# Designing a minibinder for a Bacillaceae phosphoglycerate mutase family protein

The target is a phosphoglycerate mutase family protein from Bacillaceae.

Target sequence: MEITLIRHGKSAWQEKKRWINSAQFSQWIAAYDAAGICQDHLPPSETLKKARKASVFITSALPRAVQSAEHLSPLCAVEKNELFREAELPVPFSSIRFLRLPVSLWLALARICWFCGYSPGVESYSQAVVRAERASQLLVEYAKLHETVVVVGHSWFHKLVGRQLIKKGWKCCTSKSTSYWHACTYIAE

Starting binder: MSVDEFMDKVVKVAEKVIKFLRGYLSDVKSGKVKFKSHHDREEMINILEDIIMILQMVAHFEI

A model of the two together, with the target as the first chain:
């Protein structure tokens, strides 16, 4: 039985290198979530092979995942499923109006705060772990019925799902990476 | 200073911290670092991987 978690392709959303405040960071998150992928950044052949072997093919409902699934040209029907959406990000320090940072530092701070339990208006780390447990159980059920399962989704959520699969006795048989299009494969008897 | 100059310095620091943390993570996975329980070792692995992933996002801006 195989479960392969594929990270979406390169985002079409381009960073402008400037100092931004928390409101602008919030707008950046919304724009990123609405964006698709770069059409000229193609998946590697190994990722295409994994996608074409799938008997069950799932994608996150976020546009960048849906467009990535289209580029992989799966041979079976594609199931769009909200369960596989990315781990959300809070907007930290919104009361500090003079704070300006590059986007990458906002993203790091937001993720650190999120791991520390700060999640106003978004799914918490603890809730994301519960969702990853549910997602991992669904994937195991599909793999028992259909042997080969592929998911197109997101690096943070896939990390949580992968941890749940390992707890269930699955073994990761690929190198770990956060690169666009990277395919992590888990195997069980 | 410019955003570019500031981020050049931040990326250099992030790369050095990543290198150190990867070395420590390797020592944890190989058993050179001892833990009271399998749970404590797994928790340390997860924390280190999460910190490294945050730092990679800063250094390479891939989200």
């Amino acid at each position: 039985m195989e479960i392969t978690l594929i990270r979406h392709g390169k985002s079409a959303w381009q960073e402008k290198k400037r100092w931004i405040n928390s409101a602008q960071f919030s707008q950046w998150i919304a724009a990123y979530d609405a964006a698709g992928i770069c059409q000229d950044h193609l998946p590697p052949s190994e990722t295409l092979k994994k996608a074409r072997k799938a008997s069950v093919f799932i994608t996150s409902a976020l546009p960048r995942a849906v467009q990535s699934a289209e580029h992989l040209s799966p041979l079976c029907a594609v199931e769009k499923n909200e369960l596989f959406r990315e781990a959300e990000l809070p907007v930290p320090f919104s009361s500090i109006r003079f704070l300006r940072l590059p986007v990458s530092l906002w993203l790091a701070l937001a993720r650190i705060c999120w791991f520390c339990g700060y999640s106003p208006g978004v799914e918490s780390y603890s809730q994301a772990v519960v969702r990853a447990e549910r997602a991992s159980q669904l994937l195991v059920e599909y793999a028992k019925l259909h042997e080969t399962v592929v998911v197109v989704g997101h690096s943070w959520f896939h990390k949580l799902v992968g941890r749940q699969l390992i707890k269930k006795g699955w073994k990761c048989c690929t190198s770990k990476s956060t690169s666009y299009w990277h395919a992590c494969t888990y195997i069980a008897e | 200073m410019s955003v570019d100059e500031f981020m050049d310095k931040v990326v250099k620091v992030a790369e050095k911290v990543i290198k150190f943390l990867r070395g420590y993570l390797s020592d944890v996975k190989s058993g050179k670092v001892k833990f009271k329980s399998h749970h404590d070792r797994e928790e340390m692995i997860n924390i280190l991987e999460d910190i490294i992933m945050i730092l990679q996002m800063v250094a390479h801006f891939e989200i």

All structures and binding outcomes here are computed, not measured.

## Step 1: M1L and I63N

True or false: M1L and I63N would cost the binder some predicted binding. False; it stays about level. Both mutations sit at the binder's ends. Met1 only grazes target Trp19. Asn63 trades isoleucine's contacts with target Arg7, Trp28, Tyr32 and Leu107 for a backbone hydrogen bond to Tyr180, suggesting a tolerant tail. The starting design remains the parent sequence.

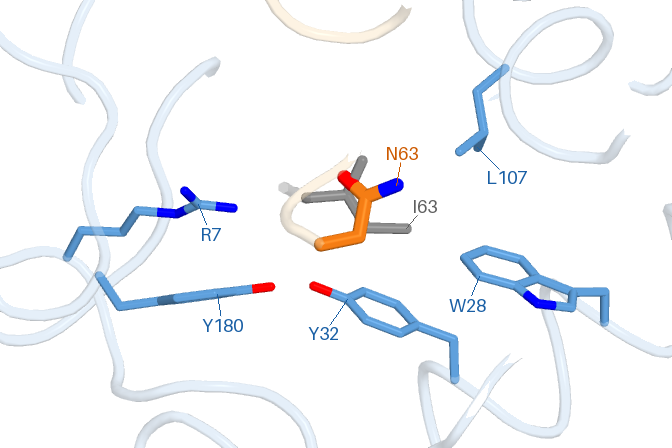
I63N near target Trp28, Tyr32 and Tyr180, with the old side chain gray, the new orange and target residues blue. Throughout, dashed lines are the polar contacts of just the one model drawn; some don't hold up in repeat predictions, and the text doesn't count them.

## Step 2: E49G and D50K

How do E49G and D50K alter predicted recognition of the target? It worsens sharply, so both are dropped. In the binder's second helix, Glu49 and Asp50 form salt bridges with target Lys176 and Arg163, respectively. Both bridges vanish. Lys50 hydrogen-bonds to target Tyr125 but brings positive charge near Arg163, a likely source of repulsion.

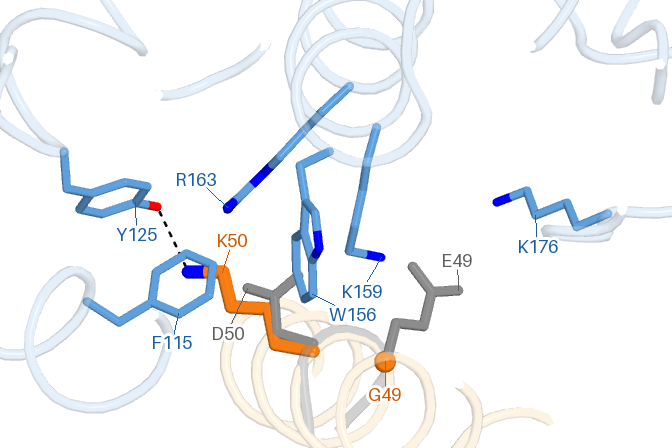
D50K and E49G near target Lys159, Arg163 and Lys176.

## Step 3: V3A, E49Y, Q56D and M57E

How does modelled binding shift, if at all, with V3A, E49Y, Q56D and M57E? It shifts downward, and the parent stays. Ala3, in the first helix, cannot reach target Lys17 and Pro102 as valine does. Tyr49 loses the salt bridge, and Asp56 makes no lasting contact. Glu57 hydrogen-bonds to target Trp156 but abandons Leu107 and Ala108, nonpolar neighbors that probably suit methionine better.

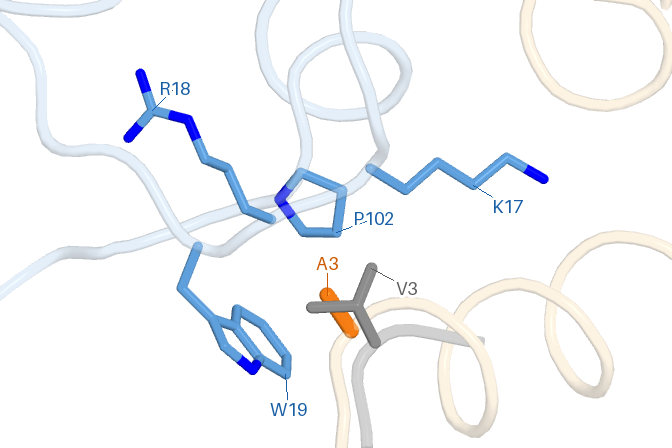
V3A beside target Lys17, Arg18, Trp19 and Pro102.

## Step 4: V3W, E49S, D50N and I54L

How do V3W, E49S, D50N and I54L rate for predicted binding? Very harmful, most likely; none is kept. This variant cannot be placed reliably on the target, so its contacts are unknown. Removing both acids, enlarging Val3 or reshaping Ile54, which nestles against target Ala108, Arg111, Phe115 and Trp156, could each contribute.

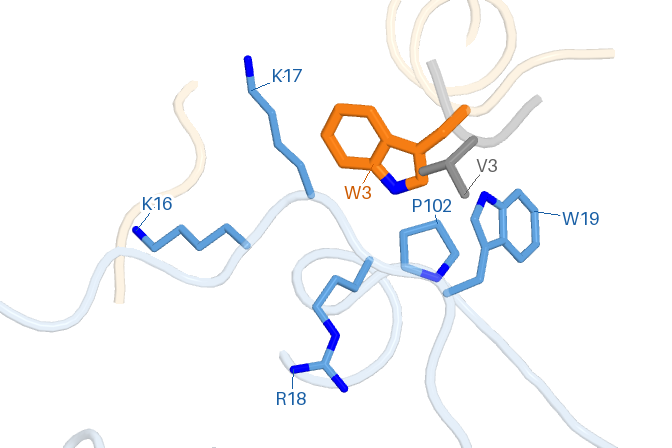
V3W with target Lys17, Trp19 and Pro102.

## Step 5: N46H and Q56E

What is the expected affinity change for N46H with Q56E? An increase, making this the new parent sequence. In the second helix, His46 keeps asparagine's packing and backbone hydrogen bond with target Arg163 but loses another hydrogen bond to it. Glu56, like glutamine, only brushes target Thr178. These contacts do not explain the gain.

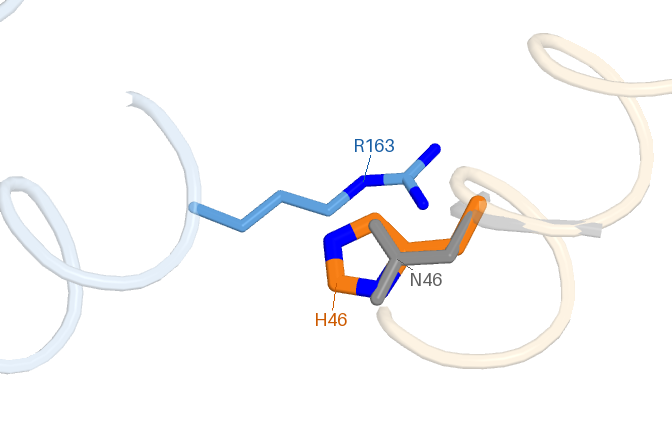
N46H beside target Arg163.

## Step 6: E49L, D50I, M53P and F61L

How does predicted affinity respond to E49L, D50I, M53P and F61L? It falls steeply, and the variant is discarded. Leu49 and Ile50 forfeit salt bridges to target Lys159, Arg163 and Lys176. Pro53 loses methionine's contacts with target Ser155 and Thr178 and may distort the helix. In the binder's tail, Phe61 touches target Trp28, Val103, Ser104 and Leu107, whereas the smaller leucine reaches only Ser104.

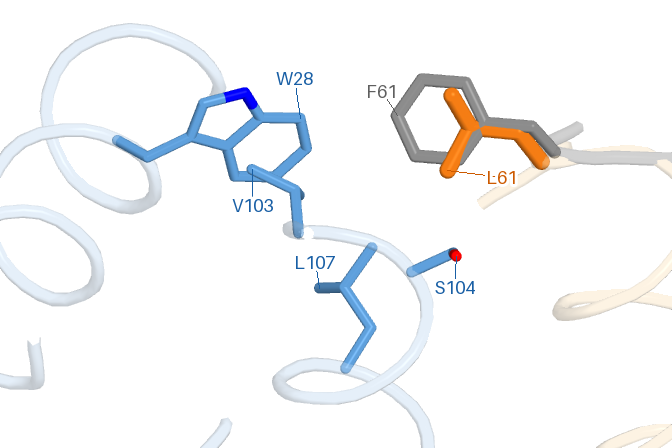
F61L near target Trp28, Val103, Ser104 and Leu107.

## Step 7: F20Y and E62Q

True or false: F20Y and E62Q would weaken predicted binding. False; it is roughly retained, and the parent stands. Binder position 20, in the first helix, lies off the interface. In the tail, Gln62 gives up glutamate's salt bridge to target Arg7 and forms a backbone hydrogen bond to Tyr180, so that charge pair appears dispensable.

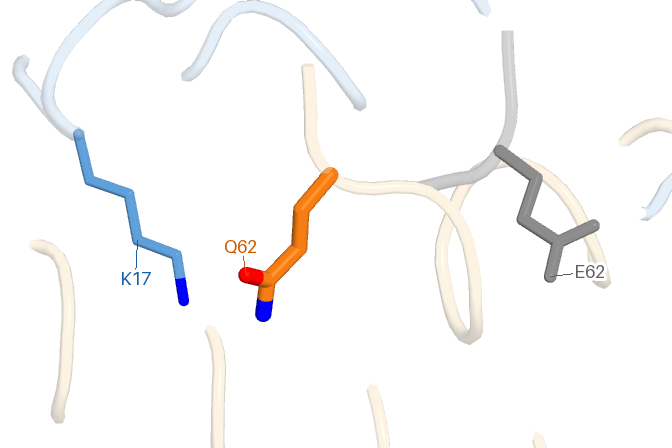
E62Q with target Lys17, the old binder overlaid on the new pose.

## Step 8: K29E and E62Q

How do K29E and E62Q affect modelled recognition? It is essentially unchanged, and neither is adopted. The charge reversal at binder position 29, in the first helix, involves no persistent target contact. Gln62 again lacks the salt bridge, but preserves the backbone hydrogen bond to target Arg7 and the contact with Tyr180.

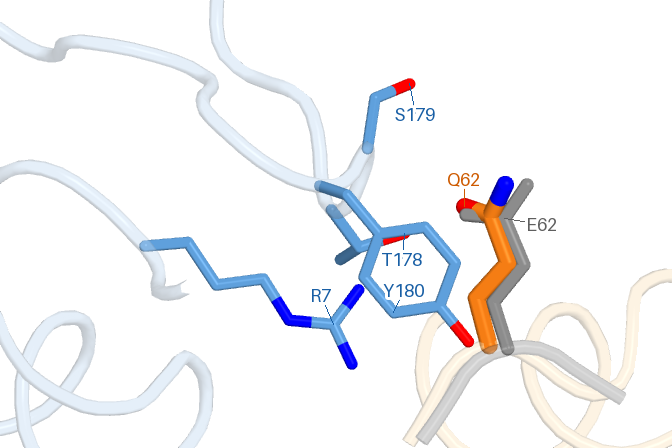
E62Q near target Arg7 and Tyr180.

## Step 9: K9P and E62Q

Which way does predicted binding shift with K9P and E62Q? Upward, and both join the parent sequence. Gln62 hydrogen-bonds to target Arg7, while binder Phe61 gains contact with Lys16. Neither lysine nor proline at binder position 9 engages the target. Since the other E62Q variants hold level, proline may act indirectly through the first helix, though it is never tested alone.

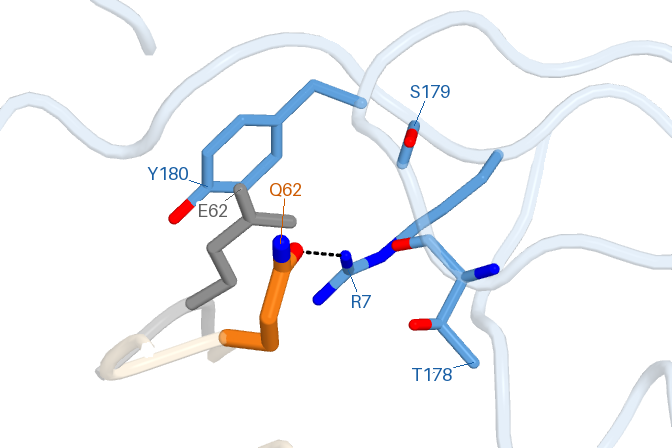
E62Q beside target Arg7, Thr178 and Tyr180.

## Step 10: F6Y, E49D, D50F and I54S

How do F6Y, E49D, D50F and I54S rate for modelled binding? Harmful, most likely, so the parent stays. Tyr6, in the first helix, loses target Pro102. The shorter Asp49 pairs with target Lys159 instead of Arg163 and Lys176. Phe50 adds contacts with target Arg111 and Trp114 but sacrifices aspartate's salt bridges, and small, polar Ser54 only skims the surface that isoleucine covers.

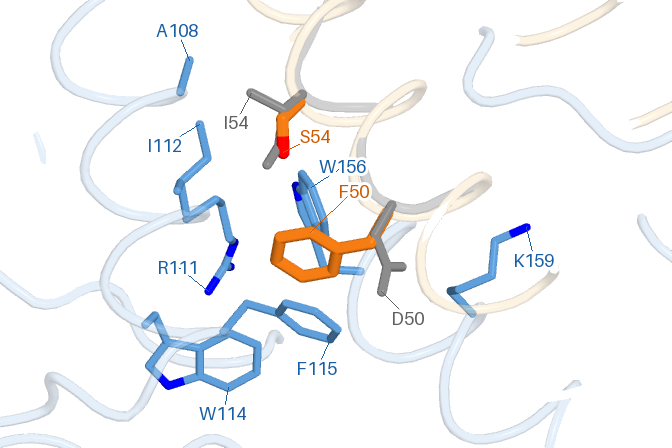
D50F and I54S near target Arg111, Trp114, Phe115 and Trp156.

## Step 11: V3P, M7H, M57Q and F61Y

What affinity change is expected for V3P, M7H, M57Q and F61Y? A large decrease; all are rejected. In the first helix, Pro3 loses target Pro102, and His7 swaps methionine's contacts with Pro102 and Leu105 for a hydrogen bond to Ser104. Gln57 leaves target Leu107 and Ala108 to hydrogen-bond with Trp156, and Tyr61 loses Val103. The new polar bonds apparently cannot replace the nonpolar packing.

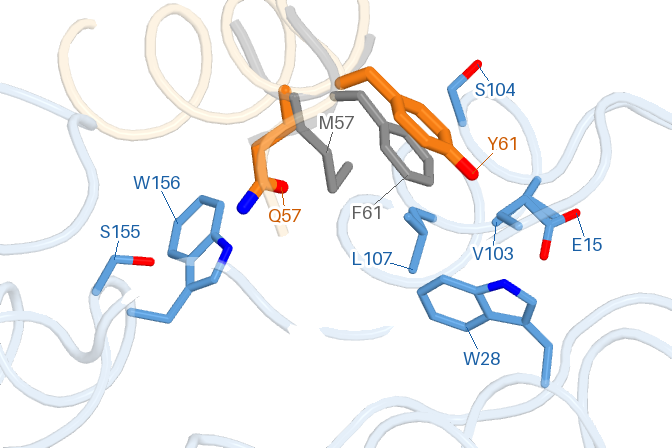
F61Y and M57Q near target Val103, Ser104, Leu107 and Trp156.

## Step 12: I54V and E56D

What happens to predicted affinity with I54V and E56D? It holds about steady, leaving the parent in place. Val54, still branched and nonpolar, keeps target Ala108, Arg111 and Trp156 and exchanges Phe115 for Ile112. Asp56 adds a hydrogen bond to target Thr178, with no clear net benefit for the pair.

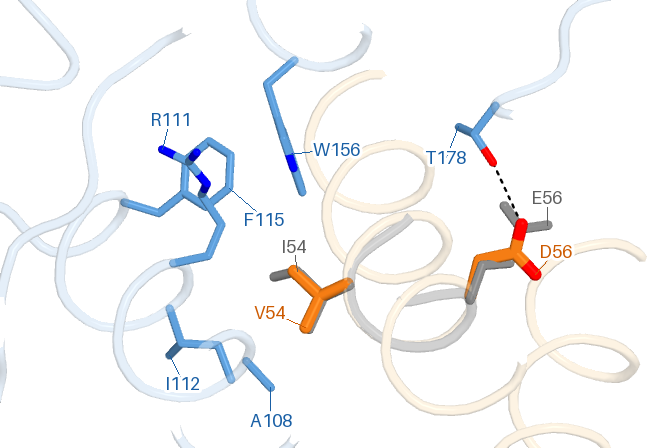
I54V and E56D near target Ala108, Ile112, Phe115 and Thr178.

## Step 13: E49G, M53L, M57F and Q62E

True or false: E49G, M53L, M57F and Q62E would reduce predicted binding. True, by a wide margin, and none carries forward. Gly49 has no side chain for salt bridges. Leu53 loses target Ser155 and Lys159, while Phe57 meets Arg7 and Trp156 instead of Leu107 and Ala108; flexible methionines may fit better. Glu62 regains target Tyr180 but not its earlier salt bridge.

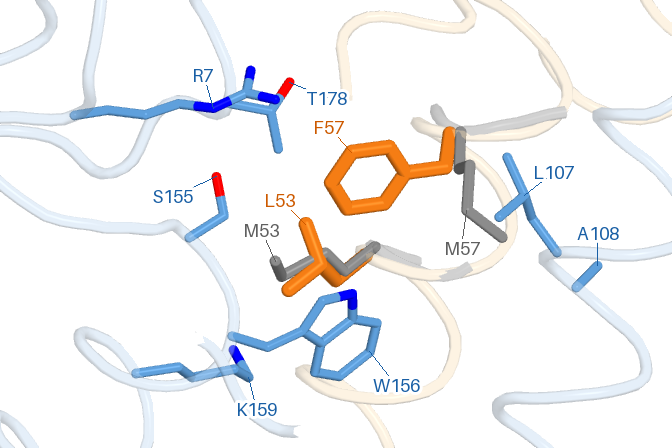
M53L and M57F near target Arg7, Leu107, Trp156 and Lys159.

## Step 14: F6Q and F61E

How do F6Q and F61E change predicted recognition? It worsens greatly, and both are dropped. Gln6 keeps target Trp19 but loses Pro102. Glu61 forms a salt bridge with target Lys17 in place of phenylalanine's contacts with Gln14, Lys16, Val103 and Ser104. One charge pair seems a poor substitute for two aromatic rings.

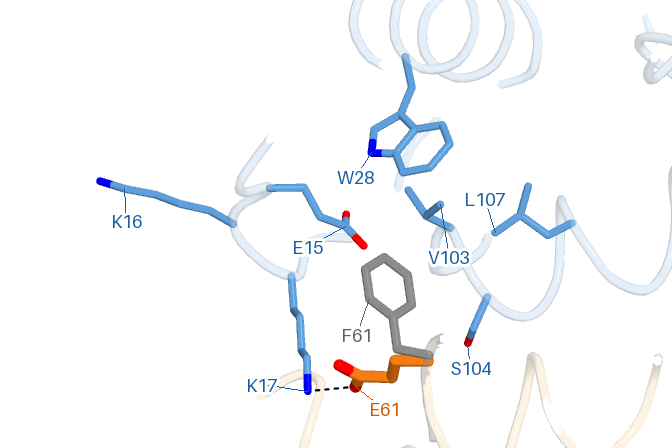
F61E near target Lys16, Lys17, Val103 and Ser104.

## Step 15: D50L and M57Q

Does modelled binding shift with D50L and M57Q? It shifts downward, so the parent is kept. Leu50 still touches target Phe115 and Trp156 but cannot form salt bridges with Lys159 and Arg163. Gln57 leaves target Leu107 and Ala108 and scarcely reaches Trp156. Either mismatch could account for the decline.

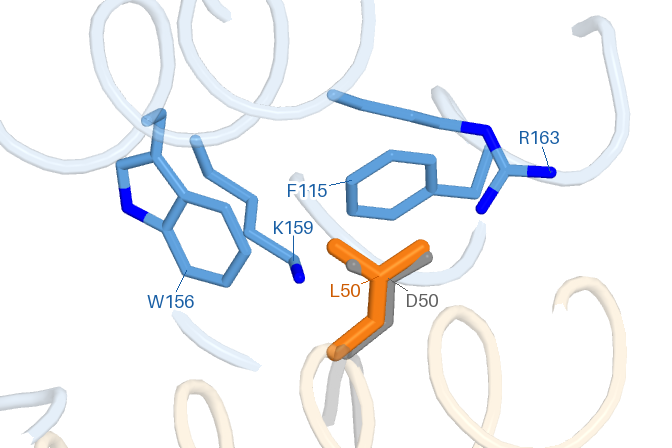
D50L near target Phe115, Trp156, Lys159 and Arg163.

## Step 16: V11S, F20Y, E43R and Q62N

How do V11S, F20Y, E43R and Q62N rate for predicted binding? Beneficial, most likely, and all are kept. Binder positions 11, 20 and 43, on the helices, make no sustained target contact before or after. The shorter Asn62 retains a hydrogen bond to target Arg7 and adds bonds to the side chain and backbone of Thr178. These plausibly help, although no mutation is isolated.

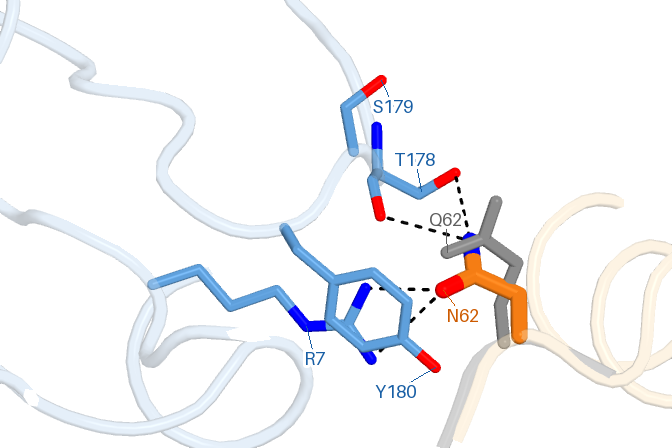
Q62N beside target Arg7 and Thr178.

## The resulting design

The best design combines K9P, V11S, F20Y, E43R, N46H, Q56E and E62N. Its interface is confidently modelled, and its predicted binding far exceeds the starting binder's.

Final binder: MSVDEFMDPVSKVAEKVIKYLRGYLSDVKSGKVKFKSHHDRERMIHILEDIIMILEMVAHFNI

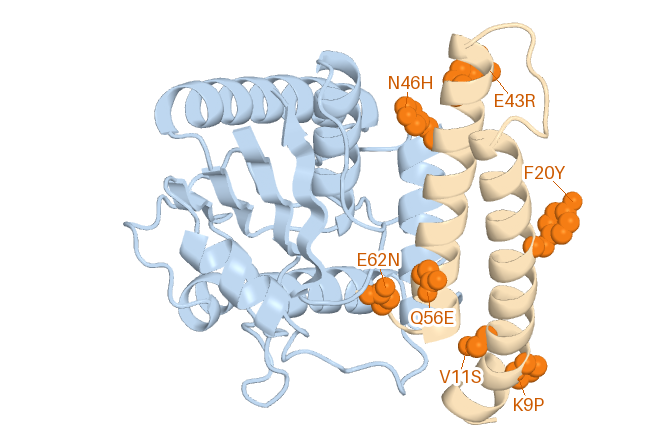
The final complex, with the target pale blue, the binder pale orange and side chains changed from the start as orange spheres.

## What this target wants

The predictions favor nonpolar side chains at the binder's main contacts: Val3, Phe6 and Met7 around target Trp19, Pro102 and Leu105; Met53 and a branched isoleucine or valine at 54 against target Trp156; Met57 and Val58 by target Leu107 and Leu105; and Phe61 by target Val103 and Ser104.

They also favor acidic Glu49 and Asp50 facing target Lys159, Arg163 and Lys176, His46 beside Arg163, and a neutral hydrogen-bonding residue at 62 near Arg7 and Thr178.

Because mutations come in groups, individual roles remain inferences. The predictions argue against removing either acid, putting positive charge at 50, introducing proline at 53, or exchanging nonpolar contacts for polar ones at 6, 7, 54, 57 and 61.